Interviewer: The target is a DUF1292 domain-containing protein from Bacillaceae.

Target sequence: MSKPLELDGAKVLVFTKNDTTKLLMVFEEEEGSPREVPITALAIAEYDNDDRFYLFLCDKDWEVQADYLFDSVEESMHFAAKEFGIFEKEWSV

Starting binder: MRELEIERLPSGRYKVRAVYDDEERGDLRELVFFIKPPEDEDDESGVMVSSRVLLRVFRGGEEVRREVVTTKDDPELRRKYHEIAREAVRRIRQ

Structure prediction before any mutation:
């Protein structure tokens, strides 16, 4: 599987393995069409002209299903550790 | 912002409907999307926001556009979702 260079138009700074055997959470889709989407990877990305950072929740195909917005990469990583048990050694550049 | 409606769902997520004037484009917009507030009551940054949003656009009182969008090519819209989501979390917690 290729390194995700860009997700949803944002430059990926760091990312985790995309491991379908280790679910981070199951994202529930829109109300009218109930669909459970396993989240299997995280990425931290930024857009041009934006000084904030997105923590992307991705499925097995690197499609972004939901996200969080933080003021720094450090804050994003801290949240990922607390919420998902994803620690510093799991991030790749 | 003209309207902000918040509906709690069984999953612990919330459906958010926001209506606002888009001054740059001169139209009225309605967004419907889903959020999940952070467990930590002091942390508004930890709100999860869904990537898919129902967008409706009105001009002269008429609906001229209705579609489900993602922020793949519109990062300013994604930033707007997060601004609305943080306001919604504040209201949920009051």
């Amino acid at each position: 599987m290729s390194k995700p260079l860009e997700l949803d138009g944002a430059k990926v700074l760091v990312f985790t393995k995309n491991d379908t055997t280790k679910l981070l959470m199951v994202f529930e889709e829109e109300e009218g069409s109930p669909r459970e989407v396993p989240i299997t990877a995280l990425a931290i990305a930024e857009y041009d002209n934006d000084d904030r950072f997105y923590l992307f929740l991705c499925d097995k195909d690197w499609e972004v299903q939901a996200d969080y917005l933080f003021d720094s990469v450090e804050e994003s990583m801290h949240f990922a550790a607390k919420e998902f048990g994803i620690f510093e050694k799991e991030w790749s550049v | 912002m003209r309207e902000l409606e918040i509906e709690r769902l069984p999953s612990g997520r919330y459906k958010v409907r926001a209506v606002y004037d888009d001054e740059e484009r001169g139209d009225l917009r309605e967004l419907v999307f889903f959020i999940k507030p952070p467990e930590d009551e002091d942390d508004e940054s930890g709100v999860m926001v869904s990537s898919r949003v129902l967008l409706r656009v009105f001009r002269g009182g008429e609906e001229v556009r209705r579609e489900v969008v993602t922020t793949k090519d519109d990062p300013e819209l994604r930033r707007k979702y997060h601004e609305i989501a943080r306001e919604a979390v504040r209201r949920i917690r009051q």

Designer: The structures and binding effects here may be plausible, but all are computed, not measured.

Interviewer: The first round swaps R to K at binder position 78. What happens?

Designer: Computed binding stays about level. From the first helix, R78 forms salt bridges with the target's D8 and D67, hydrogen-bonds to Y47 and lies against Y54 and F56. Lysine keeps the D67 bridge and the aromatic contacts, which may be enough. The starting design remains the baseline.

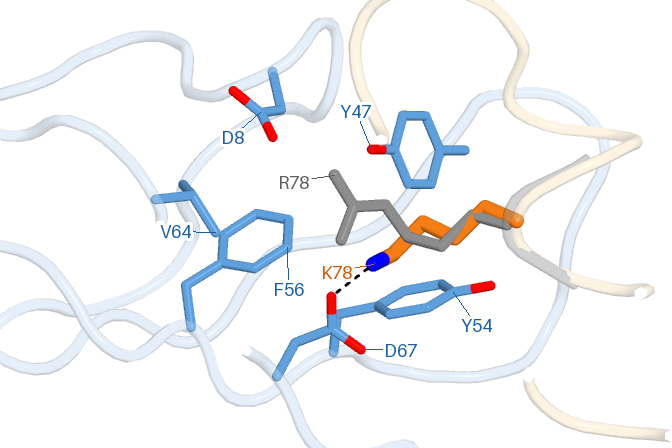
R to K at position 78 near target D8, Y47, Y54, F56 and D67, with the old side chain gray, the new one orange and target residues blue. Only one of the repeated predictions is pictured each time, with dashes for its possible hydrogen bonds; the discussion ignores those that don't recur across predictions.

Interviewer: What about R to I at position 52, V to L at 68 and R to S at 78?

Designer: That variant is far less likely to bind, by the model. It has no reliable pose, so its contacts can't be read. The swaps remove arginines that paired with the target's E30, D8 and D67, a plausible cost, but no single swap can be blamed.

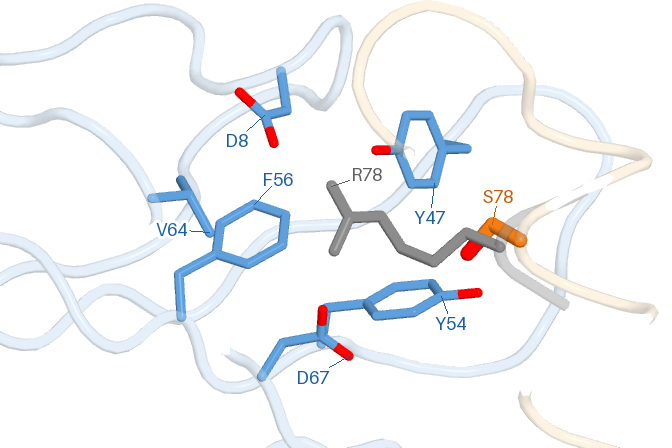
R to S at position 78, laid onto the earlier design's pose, near target D8, Y47, Y54, F56 and D67.

Interviewer: Next come R to F at position 13, K to R at 15 and E to R at 24.

Designer: Computed binding goes up, and this becomes the baseline. On the binder's second strand, F13 trades arginine's backbone hydrogen bond to the target's E28 for contact with the F27 ring. R15 forms a salt bridge with E30, where lysine only grazed E31. R24, in a loop, makes no lasting contact. Aromatic against aromatic and base against acid both make sense, though their shares can't be separated.

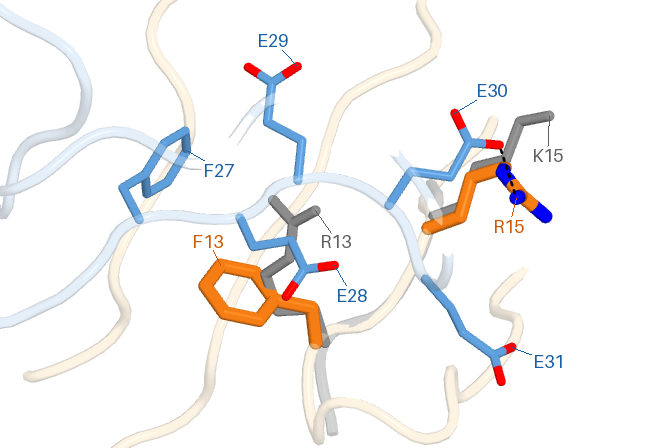
R to F at position 13 and K to R at 15, beside target F27 through E31.

Interviewer: And G to R at position 46, T to I at 71 and K to R at 72?

Designer: Predicted binding hardly moves, so the baseline stays. Among these loop residues, R46 reaches the target's F70, F79 and E75, I71 settles against Y47 and Y54, and R72 still touches D8. Meanwhile the binder's S45 leaves F70 and R78 loses its hydrogen bond to Y47, perhaps offsetting the gains.

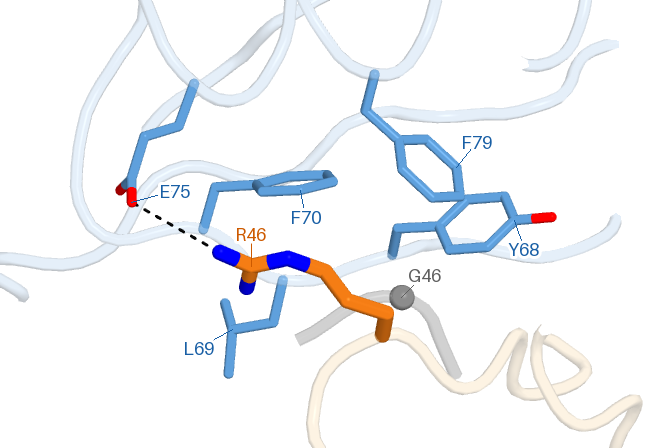
G to R at position 46, near target F70, E75 and F79.

Interviewer: What does S to F at position 51 do alone?

Designer: It is about as likely to bind, by the model, and isn't kept. Serine hydrogen-bonds to the target's backbone at V64 and Q65. Phenylalanine instead lies against D8, F56 and V64, while the main-chain bond to Q65 survives. Added surface may make up for the lost polar bonds.

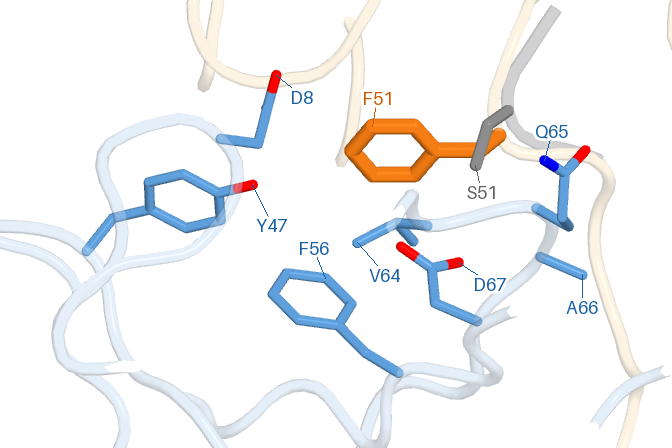
S to F at position 51, near target D8, F56, V64 and Q65.

Interviewer: Now F to L at position 13, M to V at 48 and S to G at 51.

Designer: Together they are predicted to diminish binding sharply. M48, on the binder's fourth strand, sits among the target's M25, F27, L57, A66 and Y68, and the shorter valine reaches only M25 and Y68. L13 moves from F27 to E28, and G51 retains just its main-chain bond. I suspect the underfilled hydrophobic pocket, but that swap isn't isolated.

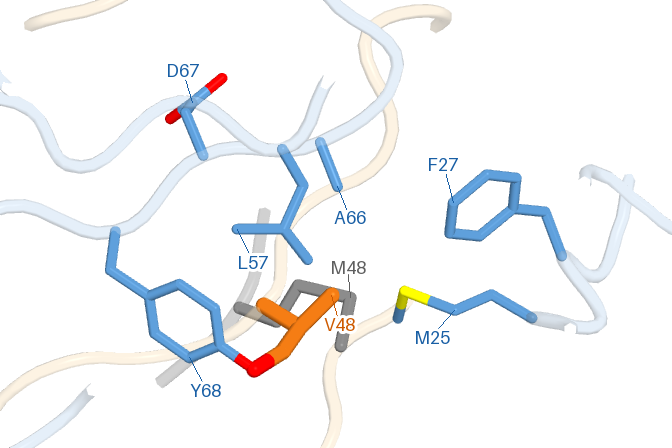
M to V at position 48, among target M25, F27, L57, A66 and Y68.

Interviewer: How about Y to R at position 81?

Designer: That swap is predicted to boost binding, and it joins the baseline. The tyrosine, on the first helix, had no consistent contact with the target, whereas arginine forms a salt bridge with D67. The binder's R78 loses its hydrogen bond to Y47, but the new charge pair probably outweighs that.

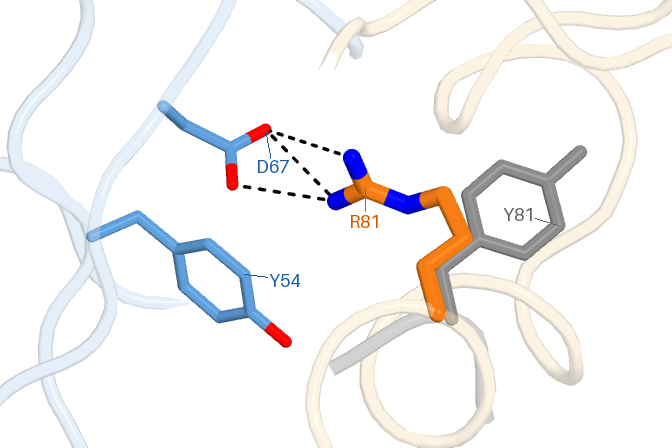
Y to R at position 81, near target Y54 and D67.

Interviewer: Then P to Y at position 10, S to T at 11 and R to H at 86?

Designer: Computed binding is essentially unchanged, and so is the baseline. T11 adds a hydrogen bond to the target's E28, while Y10 finds no partner. H86 gives up arginine's bond to the L69 backbone, but also escapes the like charge of the target's R52. These effects may be small or may cancel.

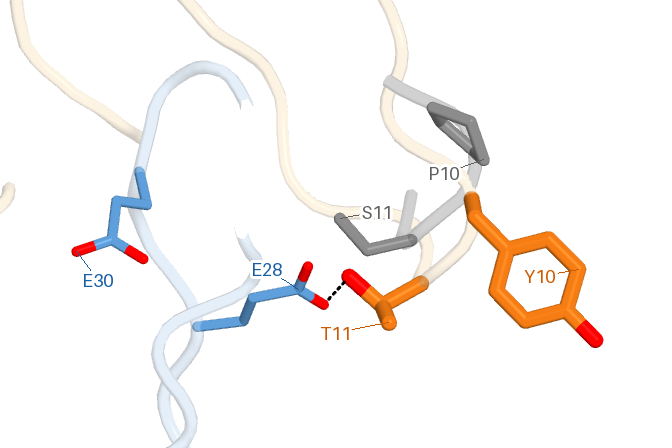
S to T at position 11 and P to Y at 10, near target E28 and E30.

Interviewer: What follows from P to N at position 10, V to H at 49 and R to L at 52?

Designer: Computed binding goes down. N10 has no regular partner, H49 keeps valine's main-chain bond to the target's D67 and adds another hydrogen bond there, and L52 removes a like charge beside the target's R35. Those changes don't explain a drop. Losses elsewhere might, including the binder's D43 bridge to K82 and its S50 contact with F27.

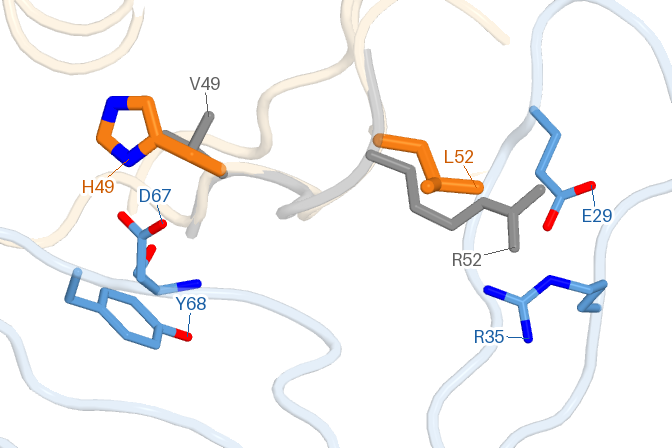
V to H at position 49 and R to L at 52, near target E29, R35, D67 and Y68.

Interviewer: Take S to R at position 45, V to N at 49 and H to N at 82.

Designer: By the model, this one is less likely to bind. R45 keeps serine's contact with the target's F70 and adds salt bridges to D71 and E75. N49 preserves the main-chain bond to D67. On the helix, though, N82 loses histidine's hydrogen bond to D67 and its contact with Y68, bonding to Y54 instead. The cost may lie at 82 or at 49, where asparagine suits a strand less well than valine.

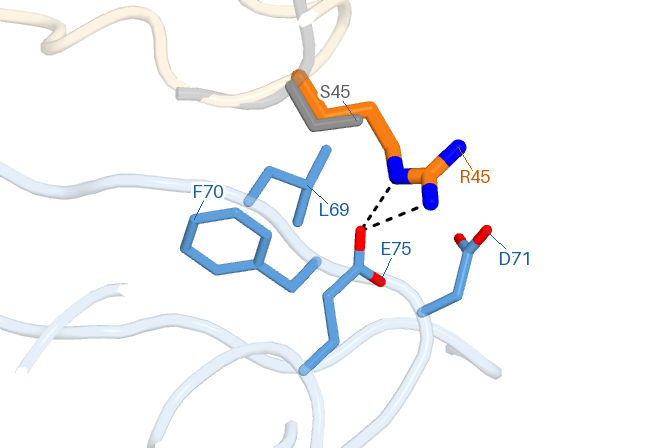
S to R at position 45, beside target L69, F70, D71 and E75.

Interviewer: And F to I at position 13, E to I at 39 and S to R at 51?

Designer: There's no real shift in predicted binding, so none is kept. R51 gains salt bridges to the target's D8 and D67 and a hydrogen bond to Y47, and I39 contacts E83. But I13 only skims F27 and E28, where phenylalanine sat against both and M25. That may be an even trade.

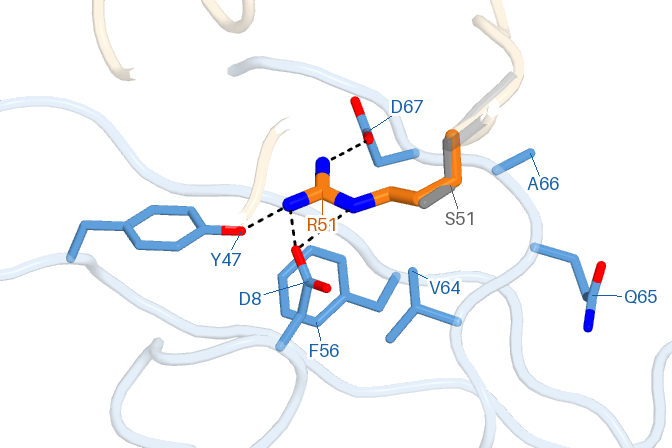
S to R at position 51, near target D8, Y47, V64, Q65 and D67.

Interviewer: Suppose F to I at position 13 comes with D to E at 43 and R to E at 79.

Designer: Computed binding holds steady, and the baseline stands. Here I13 does rest against the target's F27 and E28, and E43 keeps the bridge to K82. Helix position 79 faces mixed charges: arginine pairs with the target's D50 and D51 but sits near its R52, while glutamate pairs with R52 and sits near D50. Either charge seems to find a partner.

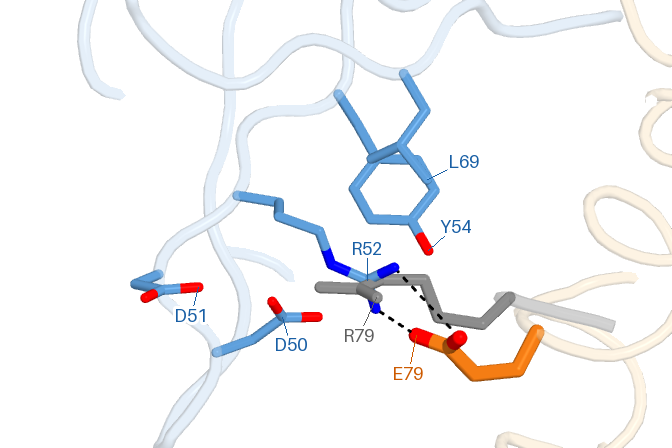
R to E at position 79, near target D50, D51 and R52.

Interviewer: What of L to A at position 9?

Designer: It is predicted to leave binding much as it was, and isn't adopted. Both side chains, on the first strand, merely brush the target's E30, so there is apparently little to lose.

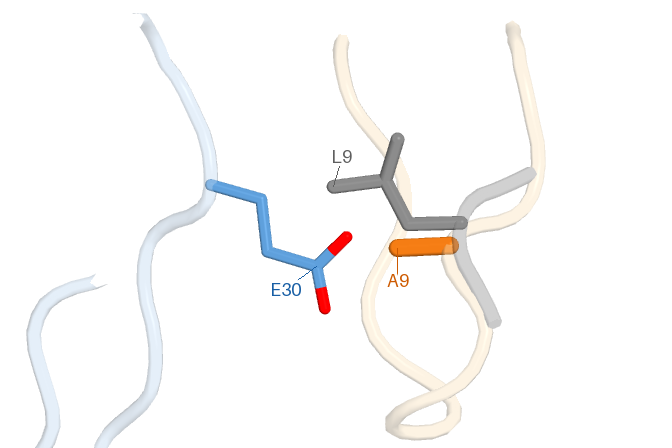
L to A at position 9, near target E30.

Interviewer: And E to D at position 39?

Designer: The variant is no more or less likely to bind, by the model, and is set aside. This loop glutamate hardly reaches the target's E83. Aspartate puts a like charge near it, seemingly at little cost.

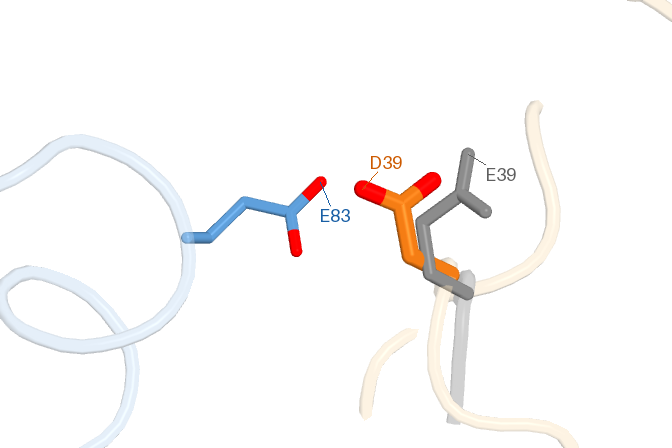
E to D at position 39, near target E83.

Interviewer: Next, F to M at position 13, R to H at 78 and R to H at 81.

Designer: Computed binding goes down steeply. H81 loses the salt bridge to the target's D67, and M13 makes only glancing contact with F27 and E28. H78 still touches Y47 and hydrogen-bonds to it. Histidine is shorter than arginine and mostly uncharged, so stripping positive charge from this helix is a likely cause, though position 13 may contribute.

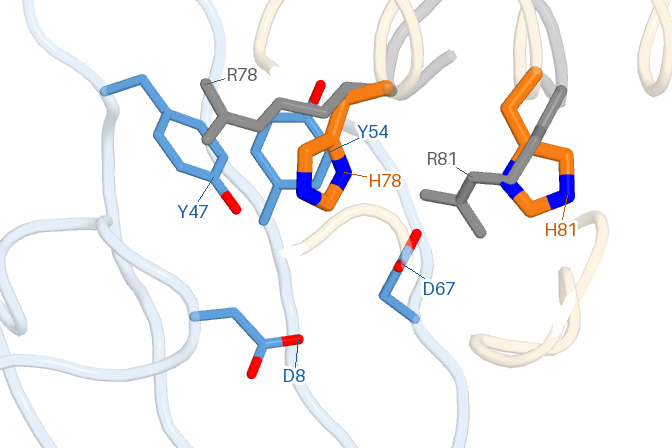
R to H at positions 78 and 81, near target D8, Y47, Y54 and D67.

Interviewer: What about K to L at position 36, S to R at 45 and S to P at 50?

Designer: This combination is more likely to bind, by the model, and becomes the baseline. R45 again lies against the target's F70 and bridges to D71 and E75. P50 touches F27 as serine did, and position 36 stays clear of the target. R45 is the obvious candidate, but it also appeared in a round where computed binding fell, so the accompanying swaps evidently matter.

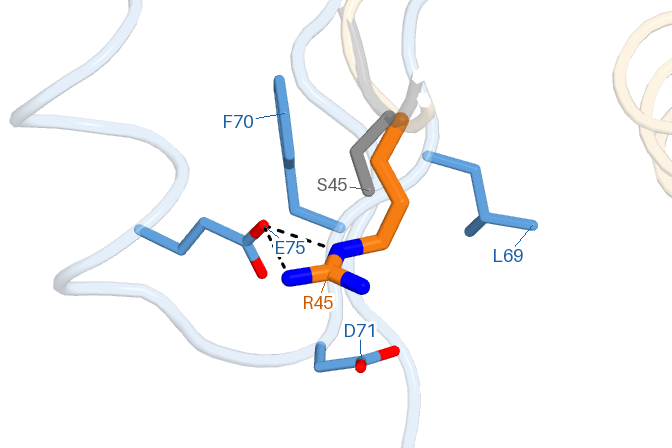
S to R at position 45, with target L69, F70, D71 and E75.

Interviewer: And R to M at position 79?

Designer: The swap is predicted to diminish binding, so it is dropped. Methionine lies against the target's R52 and L69 but can't replace the salt bridge to D50, and the binder's distant R66 loses its bridge to E31. Since glutamate was tolerated earlier, I infer that this position benefits from a charge pair of either sign.

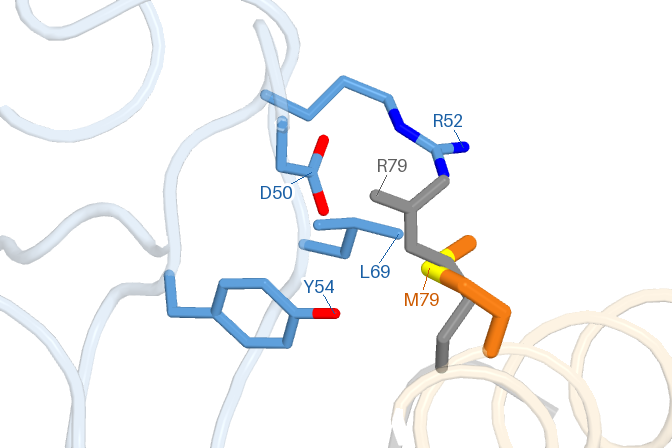
R to M at position 79, near target D50, R52, Y54 and L69.

Interviewer: Which design comes out best overall?

Designer: The one carrying F13, R15, R24, L36, R45, P50 and R81. It is far more likely to bind than the start, by the model, and its predicted interface is confident.

Final binder: MRELEIERLPSGFYRVRAVYDDERRGDLRELVFFILPPEDEDDERGVMVPSRVLLRVFRGGEEVRREVVTTKDDPELRRKRHEIAREAVRRIRQ

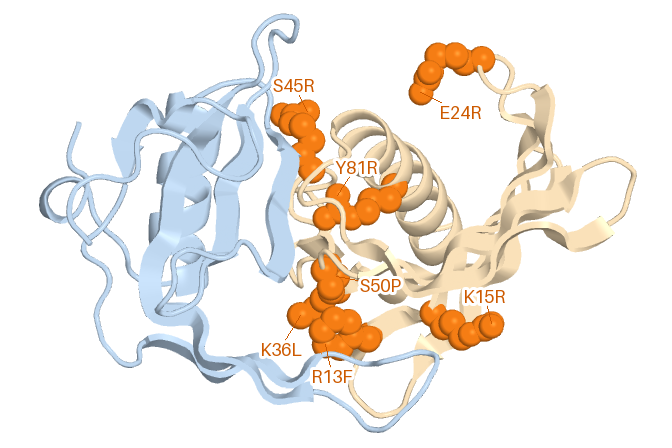
The whole final complex, with the target pale blue, the binder pale orange and side chains that differ from the start as orange spheres.

Interviewer: So what does this target want from a binder?

Designer: The predictions favor a hydrophobic center surrounded by positive charges. The binder's M48 supplies a long nonpolar side chain for the pocket of M25, F27, L57, A66 and Y68. F13 covers F27, though isoleucine can be tolerated there. Binder positions 49 and 51 bond through their main chain to the target's D67 and Q65, and 51 has room for large side chains.

On the binder's helix, the model favors arginine at 81 for the target's D67, the only gain traced to a single swap, along with arginine or lysine at 78 and a charged residue at 79. H82 also bonds to D67. Farther out, the binder's R15 meets E30, and its R45 meets D71 and E75.

The predictions argue against an uncharged replacement like methionine at 79. Less directly, since these swaps came in groups, they warn against shrinking M48, replacing V49 or H82, putting a nonpolar residue at binder position 52, or removing the positive charges at 78 and 81. Extra contacts alone often leave computed binding unchanged.